Tuning a minibinder against thiol peroxidase

The target is a bacterial thiol peroxidase: MARTVTLKGNPLNLEGPQLKAGDRAPDATLKKDLVTDMKLSETAGTPRIFSVVPSLDTAVCAAQTKRFNEEVSKLPHVAIYTISCDLPVAQKRFCATEGIDPEKLHMLSDHKDVSFGRAYGTLVPALRILCRAVFVVDAQGVIKYAEYVPEIAEHPNYDAVLAAARAL

The starting design is an 86-residue minibinder: GPEARAALRKAQREFLAFAEATVEQMRLVRRFRAEQLPKGDPKVNEEFYAMMQRIVQRDERDFIELMREYELSQAQIDAFKRAARQ

Structure prediction before any mutation:
């Protein structure tokens, strides 16, 4: 069955699997900066949220990221990663502009290889961006909550995400 | 020193791989505009394309600046500009 989302009602195909609660979180290789990789398997042992946005330089993506920046201090044992196809330099500029400490709210770029997008089924191949999504993963690498937002311009269900993260 | 030159060459290779991904995205956005945007609501499609254009133009400017910072040649910069625009 073809997986799709919409952007202001325009259909966009997704590439990759539809992950769900109970699945093991796939590995992926992302960029912390131009020369530094990070494999998601390095997050093992820490409960985590993957906050996935199309681009930080858009209003809903910025709002989603700022919402998790507010929540991270209330979840001291949960790591939060914002994942997008923005270049690492654009992610760093966003953090500087918004006063976000990247040691508290981590940024990972999928721009180079779209490794995350393929593994987590968030890739929109027609535009080489990620759809809006949120994953909550426990310390053992099991997905406890997965949401692919059907309309990219709409917000995820923050209450459901945070409830899942608090239950870890 | 030798370690600094090796680190610079590594950064240059990583940067060129990034540039290839950016050129691919630029081509996809232009193709999407040509094939998909004529079929939808013109106002919504204009706003969407303008958003994607800003992102792609941002990335082009960032890459040109990074190419100079990482001492890539003017020939490499010019090749990127050609690929980004074609």
């Amino acid at each position: 069955m073809a997986r799709t989302v919409t952007l202001k009602g325009n259909p966009l195909n997704l590439e990759g699997p539809q992950l769900k609660a109970g699945d093991r979180a796939p590995d992926a290789t992302l960029k912390k900066d131009l020369v530094t990789d990070m494999k998601l398997s390095e997050t093992a042992g820490t409960p985590r949220i993957f906050s996935v946005v199309p681009s930080l330089d858009t209003a809903v993506c910025a709002a989603q990221t700022k919402r998790f920046n507010e929540e991270v201090s209330k979840l001291p044992h949960v790591a939060i990663y914002t994942i997008s196809c923005d270049l690492p330099v654009a992610q760093k500029r966003f953090c500087a502009t918004e006063g976000i400490d990247p040691e508290k709210l981590h940024m990972l770029s999928d721009h180079k290889d779209v490794s995350f997008g393929r593994a987590y089924g968030t890739l929109v191949p027609a535009l080489r961006i990620l759809c809006r999504a949120v994953f909550v993963v426990d310390a053992q690498g099991v997905i406890k909550y997965a949401e692919y937002v059907p309309e990219i311009a709409e917000h995820p269900n923050y209450d459901a995400v945070l409830a899942a993260a608090r239950a870890l | 020193g030798p370690e600094a030159r090796a680190a610079l060459r590594k950064a240059q290779r990583e940067f060129l791989a990034f540039a290839e991904a950016t050129v691919e995205q630029m081509r996809l956005v232009r193709r999407f505009r040509a094939e998909q945007l004529p079929k939808g609501d013109p106002k919504v499609n204009e706003e969407f394309y303008a958003m994607m254009q800003r992102i792609v133009q941002r990335d082009e400017r960032d890459f040109i600046e990074l190419m100079r910072e990482y001492e890539l040649s003017q020939a490499q910069i010019d090749a990127f500009k050609r690929a980004a625009r074609q």

The binder lays its first two helices across a site made largely of loops. There the target offers hydrophobic side chains such as Leu34, Leu87 and Leu127, basic ones such as Lys31, Lys112 and Arg128, and the acidic Asp57 and Asp86. All structures and changes in binding described here are predictions, not measurements. Each variant is compared with the reference, the best design so far, which at first is the starting design.

What does Gln25Asp do in helix 1, where the glutamine lies against target Arg128 and hydrogen-bonds to the backbone of Leu127 and Arg128? The predicted effect is strongly negative. Aspartate forms a salt bridge with Arg128 but loses the backbone bonds. It is shorter and has no side-chain donor, and the new charge pair seems a poor substitute.

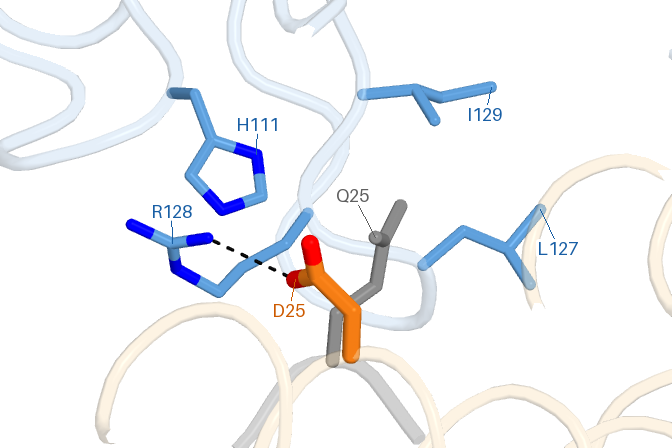
Gln25Asp, with the old side chain in gray, the new one in orange, and target His111, Leu127, Arg128 and Ile129 in blue. Only one of the repeated predictions is pictured each time, with dashes for its possible hydrogen bonds; some don't hold up in repeat predictions, and the text doesn't count them.

Binder Arg58, in helix 2, forms salt bridges with target Asp57 and Asp86, touches Ala90 and sits near the like-charged Arg93. How does Arg58Asn fare? This variant is expected to be a weaker binder. Asparagine offers only a hydrogen bond to Asp57, so losing the salt bridges probably outweighs any relief from Arg93.

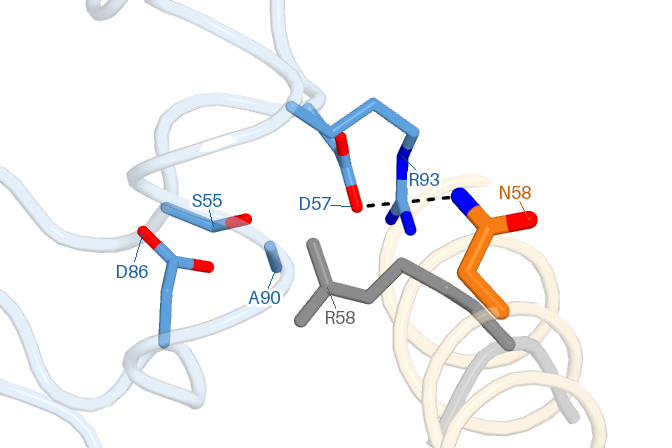
Arg58Asn with target Asp57, Asp86, Ala90 and Arg93.

What if Gln25Trp puts a large ring in place of the glutamine that bonds to the target backbone at Leu127 and Arg128? The predicted effect is negative. Tryptophan still rests on Arg128 and bonds to Leu127, but the bond to Arg128 is gone. Keeping part of the pattern may be why it costs less than aspartate.

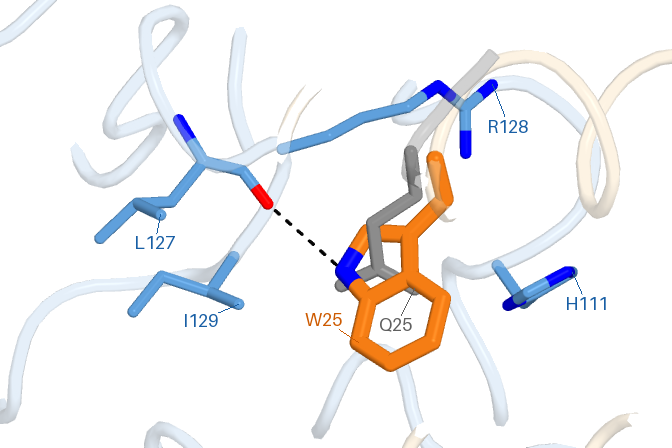
Gln25Trp with target Leu127 and Arg128.

What happens when Arg58Met replaces the partner of target Asp57 and Asp86 with a long, neutral side chain? A much weaker binder is expected. Methionine touches Asp57 with neither a salt bridge nor a hydrogen bond, and binder Leu28 and Asp59 lose contact with target Arg128 and Leu87, respectively. This acidic spot appears to need polarity more than length.

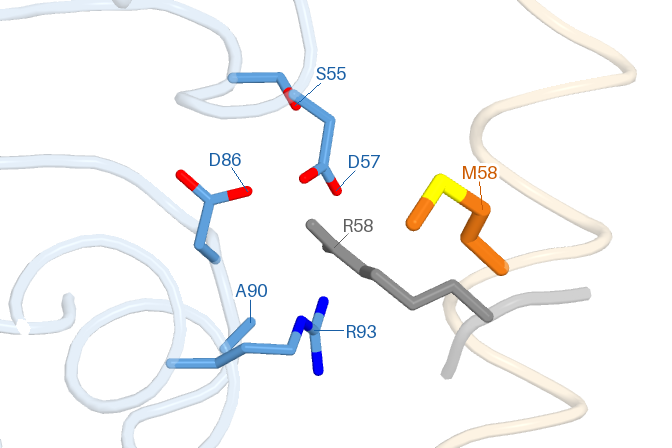
Arg58Met with target Asp57, Asp86, Ala90 and Arg93.

Binder Asn45, in helix 2, only grazes target Asn10. What comes of lengthening it with Asn45Gln? Predicted binding is about the same, and the reference stands. Glutamine reaches Asn10 with a hydrogen bond, but that bond may be worth little more than the bonds to water it replaces.

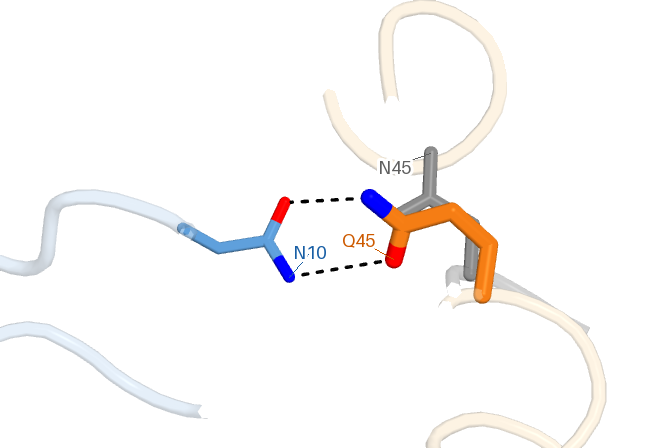
Asn45Gln with target Asn10.

And what if Asn45Val trades that passing contact with target Asn10 for a small nonpolar side chain? The predicted effect is positive, and this variant becomes the reference. Valine has no lasting contact with the target, although binder Leu28 now meets target Leu127. The benefit may be indirect; the contacts do not settle it.

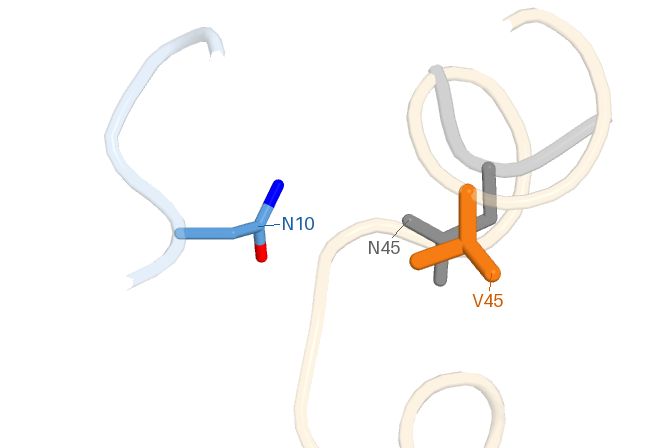
Asn45Val with target Asn10.

Binder Asp41, in the loop between the helices, also just brushes target Asn10. What does Asp41Gly do? The result is expected to be a weaker binder. Glycine makes no persistent contact, binder Leu28 and Met52 come away from target Leu127 and Ile129, and binder Ile55 shifts from target Ser55 to Asp57. A more flexible loop may hold the helices less precisely.

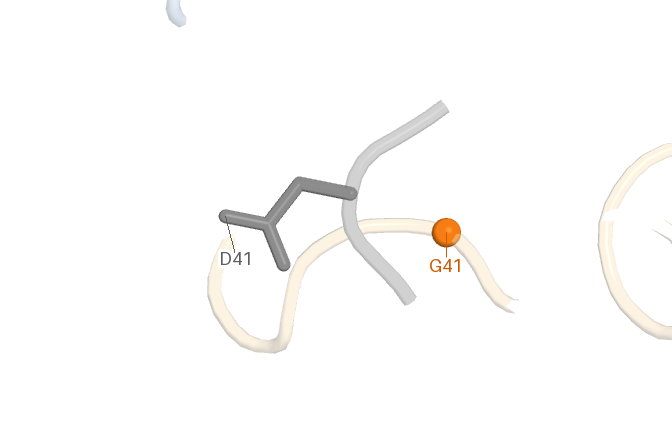
Asp41Gly, with no target residue near enough to be drawn.

In helix 1, Glu14 forms salt bridges with target Lys31 and Lys112 and touches Leu34 and Val35. What follows from reversing its charge with Glu14Arg? The predicted effect is roughly neutral. Arginine sits near the like charge of Lys31, but pairs with target Asp37 and hydrogen-bonds to the Val35 backbone. With both charges available on the target, one set of partners apparently replaces another.

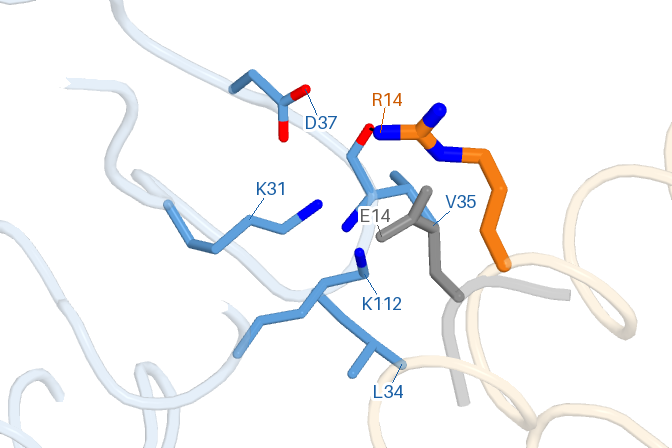
Glu14Arg with target Lys31, Val35, Asp37 and Lys112.

Binder Phe63, in helix 2, touches target Leu87 in the starting design but has no stable contact in the reference. How does Phe63Leu compare? It is expected to be a stronger binder, and the reference now carries Asn45Val + Phe63Leu. Leucine settles against Leu87, although binder Leu28 loses target Leu127. The smaller, branched side chain probably fits here more easily than a rigid ring.

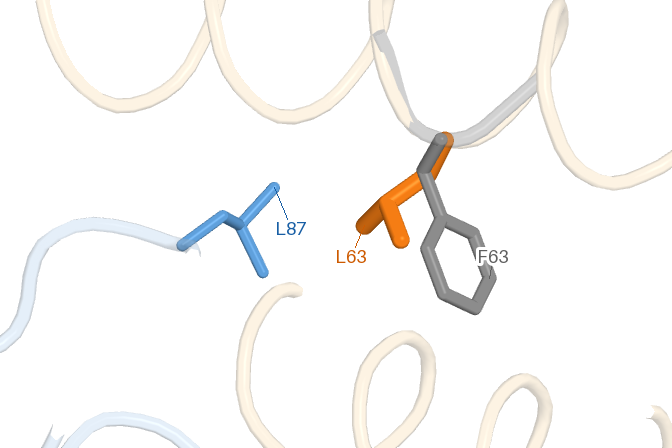
Phe63Leu with target Leu87.

What if Glu14Val removes the charge that pairs with target Lys31 and Lys112? Predicted binding hardly changes. Valine only skims those lysines and Leu34, and binder Lys10 loses its hydrogen bond to the backbone of target Val35. Since nothing obvious replaces the salt bridges this time, they may contribute little overall.

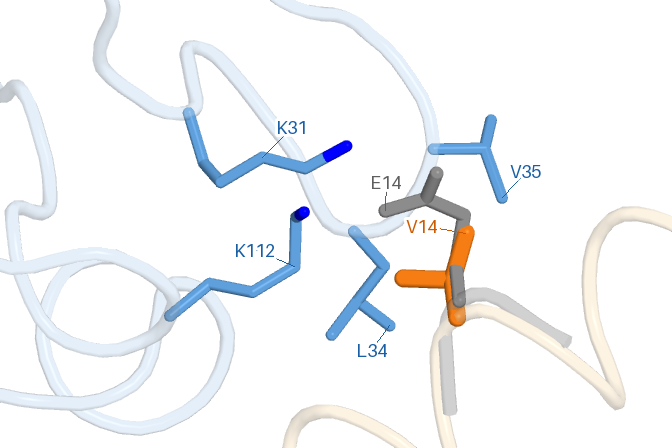
Glu14Val with target Lys31, Leu34, Val35 and Lys112.

Binder Phe48, in helix 2, lies against target Leu7 and Leu127. What is the effect of shrinking it with Phe48Ser? The variant is expected to bind about as well as the reference. Serine keeps only the Leu7 contact, and binder Glu24 no longer rests against target Arg128. Despite its hydrophobic neighbours, the ring seems dispensable.

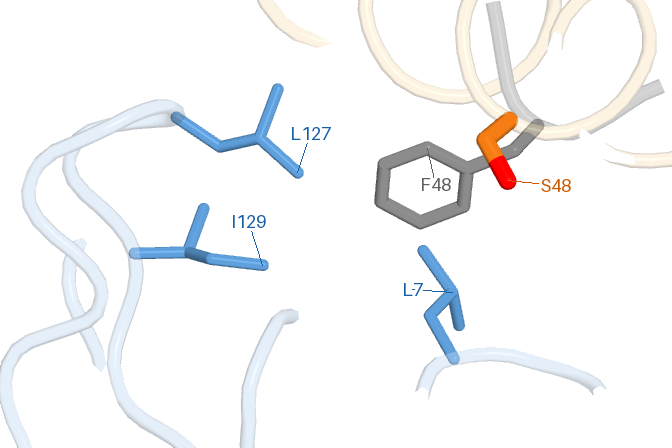
Phe48Ser with target Leu7, Leu127 and Ile129.

What about Glu24Gly, which removes a helix 1 side chain that lies along target Arg128 and forms a salt bridge with it? No clear change is predicted. Glycine has no sustained contact with the target. As with aspartate at binder position 25, pairing with the charge of Arg128 appears to buy little.

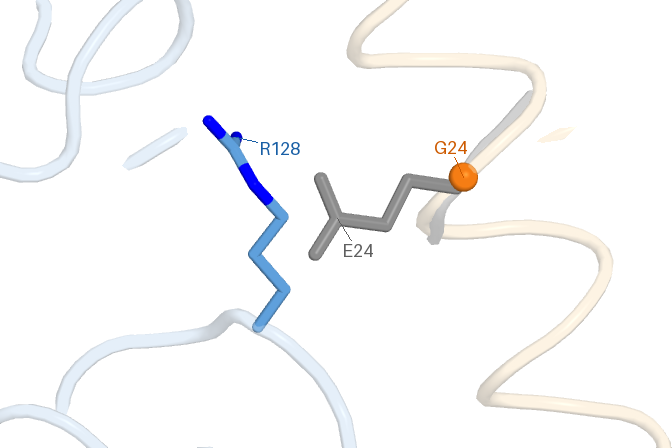
Glu24Gly with target Arg128.

Binder Asp59, in helix 2, touches the hydrophobic target Leu87. What does the nonpolar swap Asp59Val bring? Its predicted effect is negative. Valine still touches Leu87, but binder Arg58 loses its salt bridge to target Asp86, and binder Val44 and Glu47 let go of target Lys8. The branched side chain may shift how helix 2 sits.

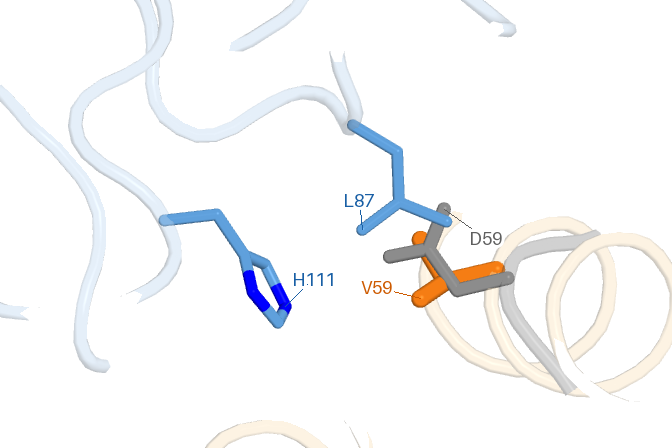
Asp59Val with target Leu87 and His111.

How does Arg58Lys fare, keeping the positive charge that faces target Asp57 and Asp86 but changing its shape? It comes out about level in predicted binding. Lysine retains the salt bridge to Asp57 and stays near Arg93, while giving up Asp86 and Ala90. Taken with asparagine and methionine, this suggests that a positive charge at Asp57 is what counts.

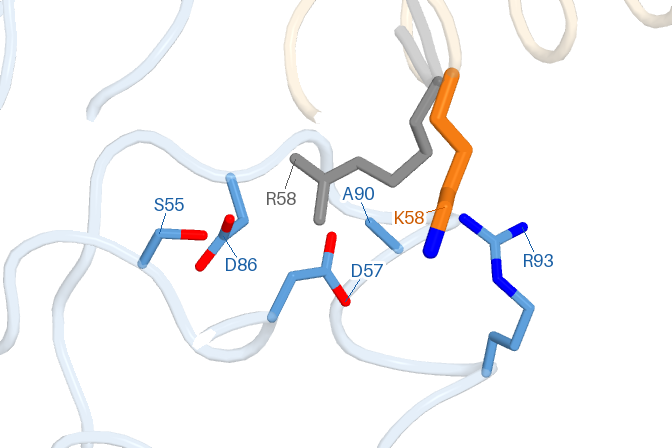
Arg58Lys with target Asp57, Asp86, Ala90 and Arg93.

What happens when Leu63Tyr puts a ring back where the leucine meets target Leu87? A weaker binder is expected. Tyrosine also touches Leu87, so the contacts alone do not explain the difference. Both aromatic residues trail leucine, which points to size or shape.

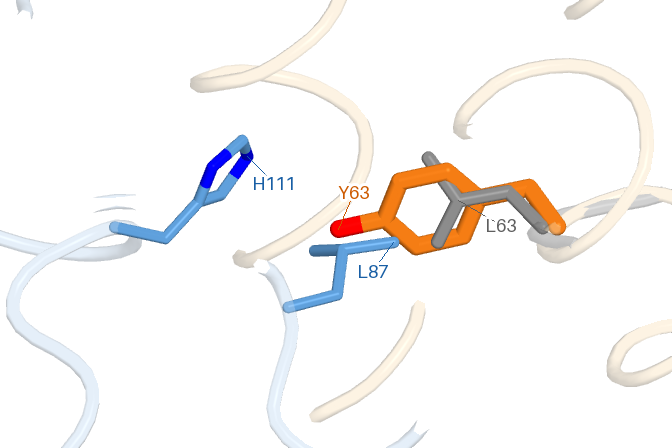
Leu63Tyr with target Leu87 and His111.

Binder Phe18, in helix 1, nestles among target Lys31, Leu34, Leu87, Pro88, His111 and Lys112. What does the more polar ring of Phe18His do? The predicted effect is about neutral. Histidine loses Lys31 and Pro88, keeps the other contacts and adds a hydrogen bond to His111. It seems to fill the space adequately.

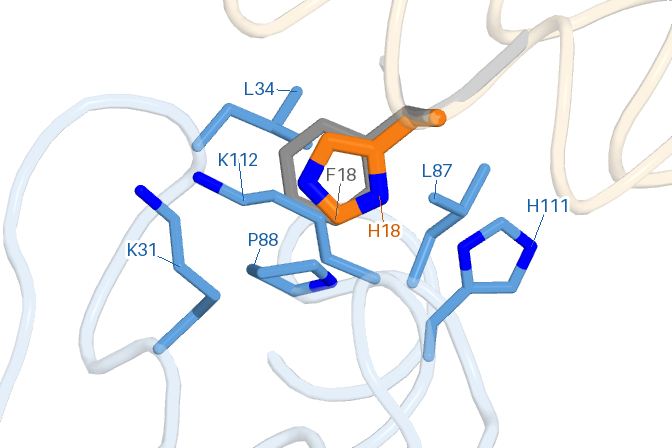
Phe18His with target Leu34, Leu87, His111 and Lys112.

And what if Phe18Ile takes the ring out of that same cluster around target Leu34, Leu87 and His111? Predicted binding again stays about the same. Isoleucine touches only Leu34 and Lys112. Binder Lys10 and Ala17 lose their contacts, while binder Glu14 leaves target Leu34 to lean on Lys31 and Lys112. An aromatic ring does not appear essential here, perhaps because the neighbours adjust.

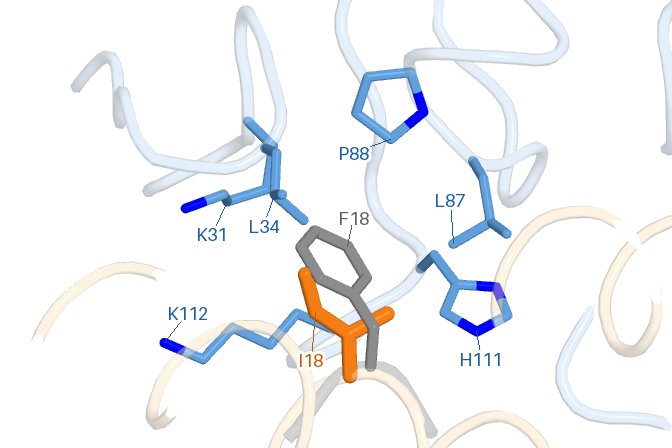
Phe18Ile with target Leu34, Leu87, His111 and Lys112.

The best design overall carries Asn45Val + Phe63Leu and is expected to be a much stronger binder than the starting design: GPEARAALRKAQREFLAFAEATVEQMRLVRRFRAEQLPKGDPKVVEEFYAMMQRIVQRDERDLIELMREYELSQAQIDAFKRAARQ

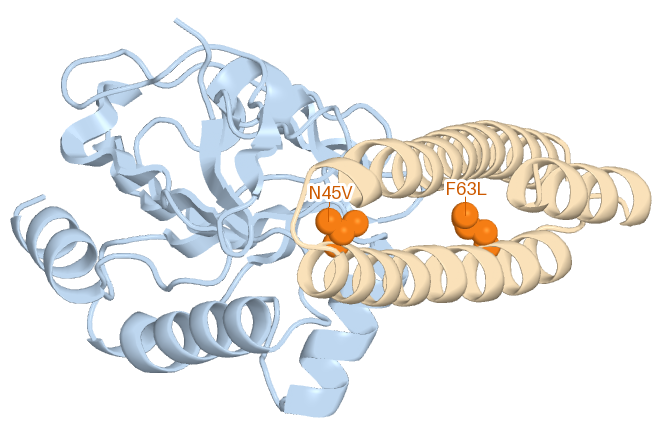
The final complex, with the target in pale blue, the binder in pale orange, and binder Val45 and Leu63 as orange spheres.

For this target, the predictions favor glutamine at binder position 25, bonded to the target backbone at Leu127 and Arg128, and arginine or lysine at position 58, paired with target Asp57. Beside target Leu87, they prefer leucine to an aromatic ring at position 63 and aspartate to valine at position 59. They also favor valine at 45 and aspartate at 41, although neither has much direct contact with the target.

Binder positions 14, 18, 24 and 48 tolerate the swaps tried, at least one at a time, so a visible contact is not always an important one. What the predictions disfavor is giving up the backbone bonds at 25, removing the positive charge at 58, or placing glycine at 41, valine at 59, or phenylalanine or tyrosine at 63.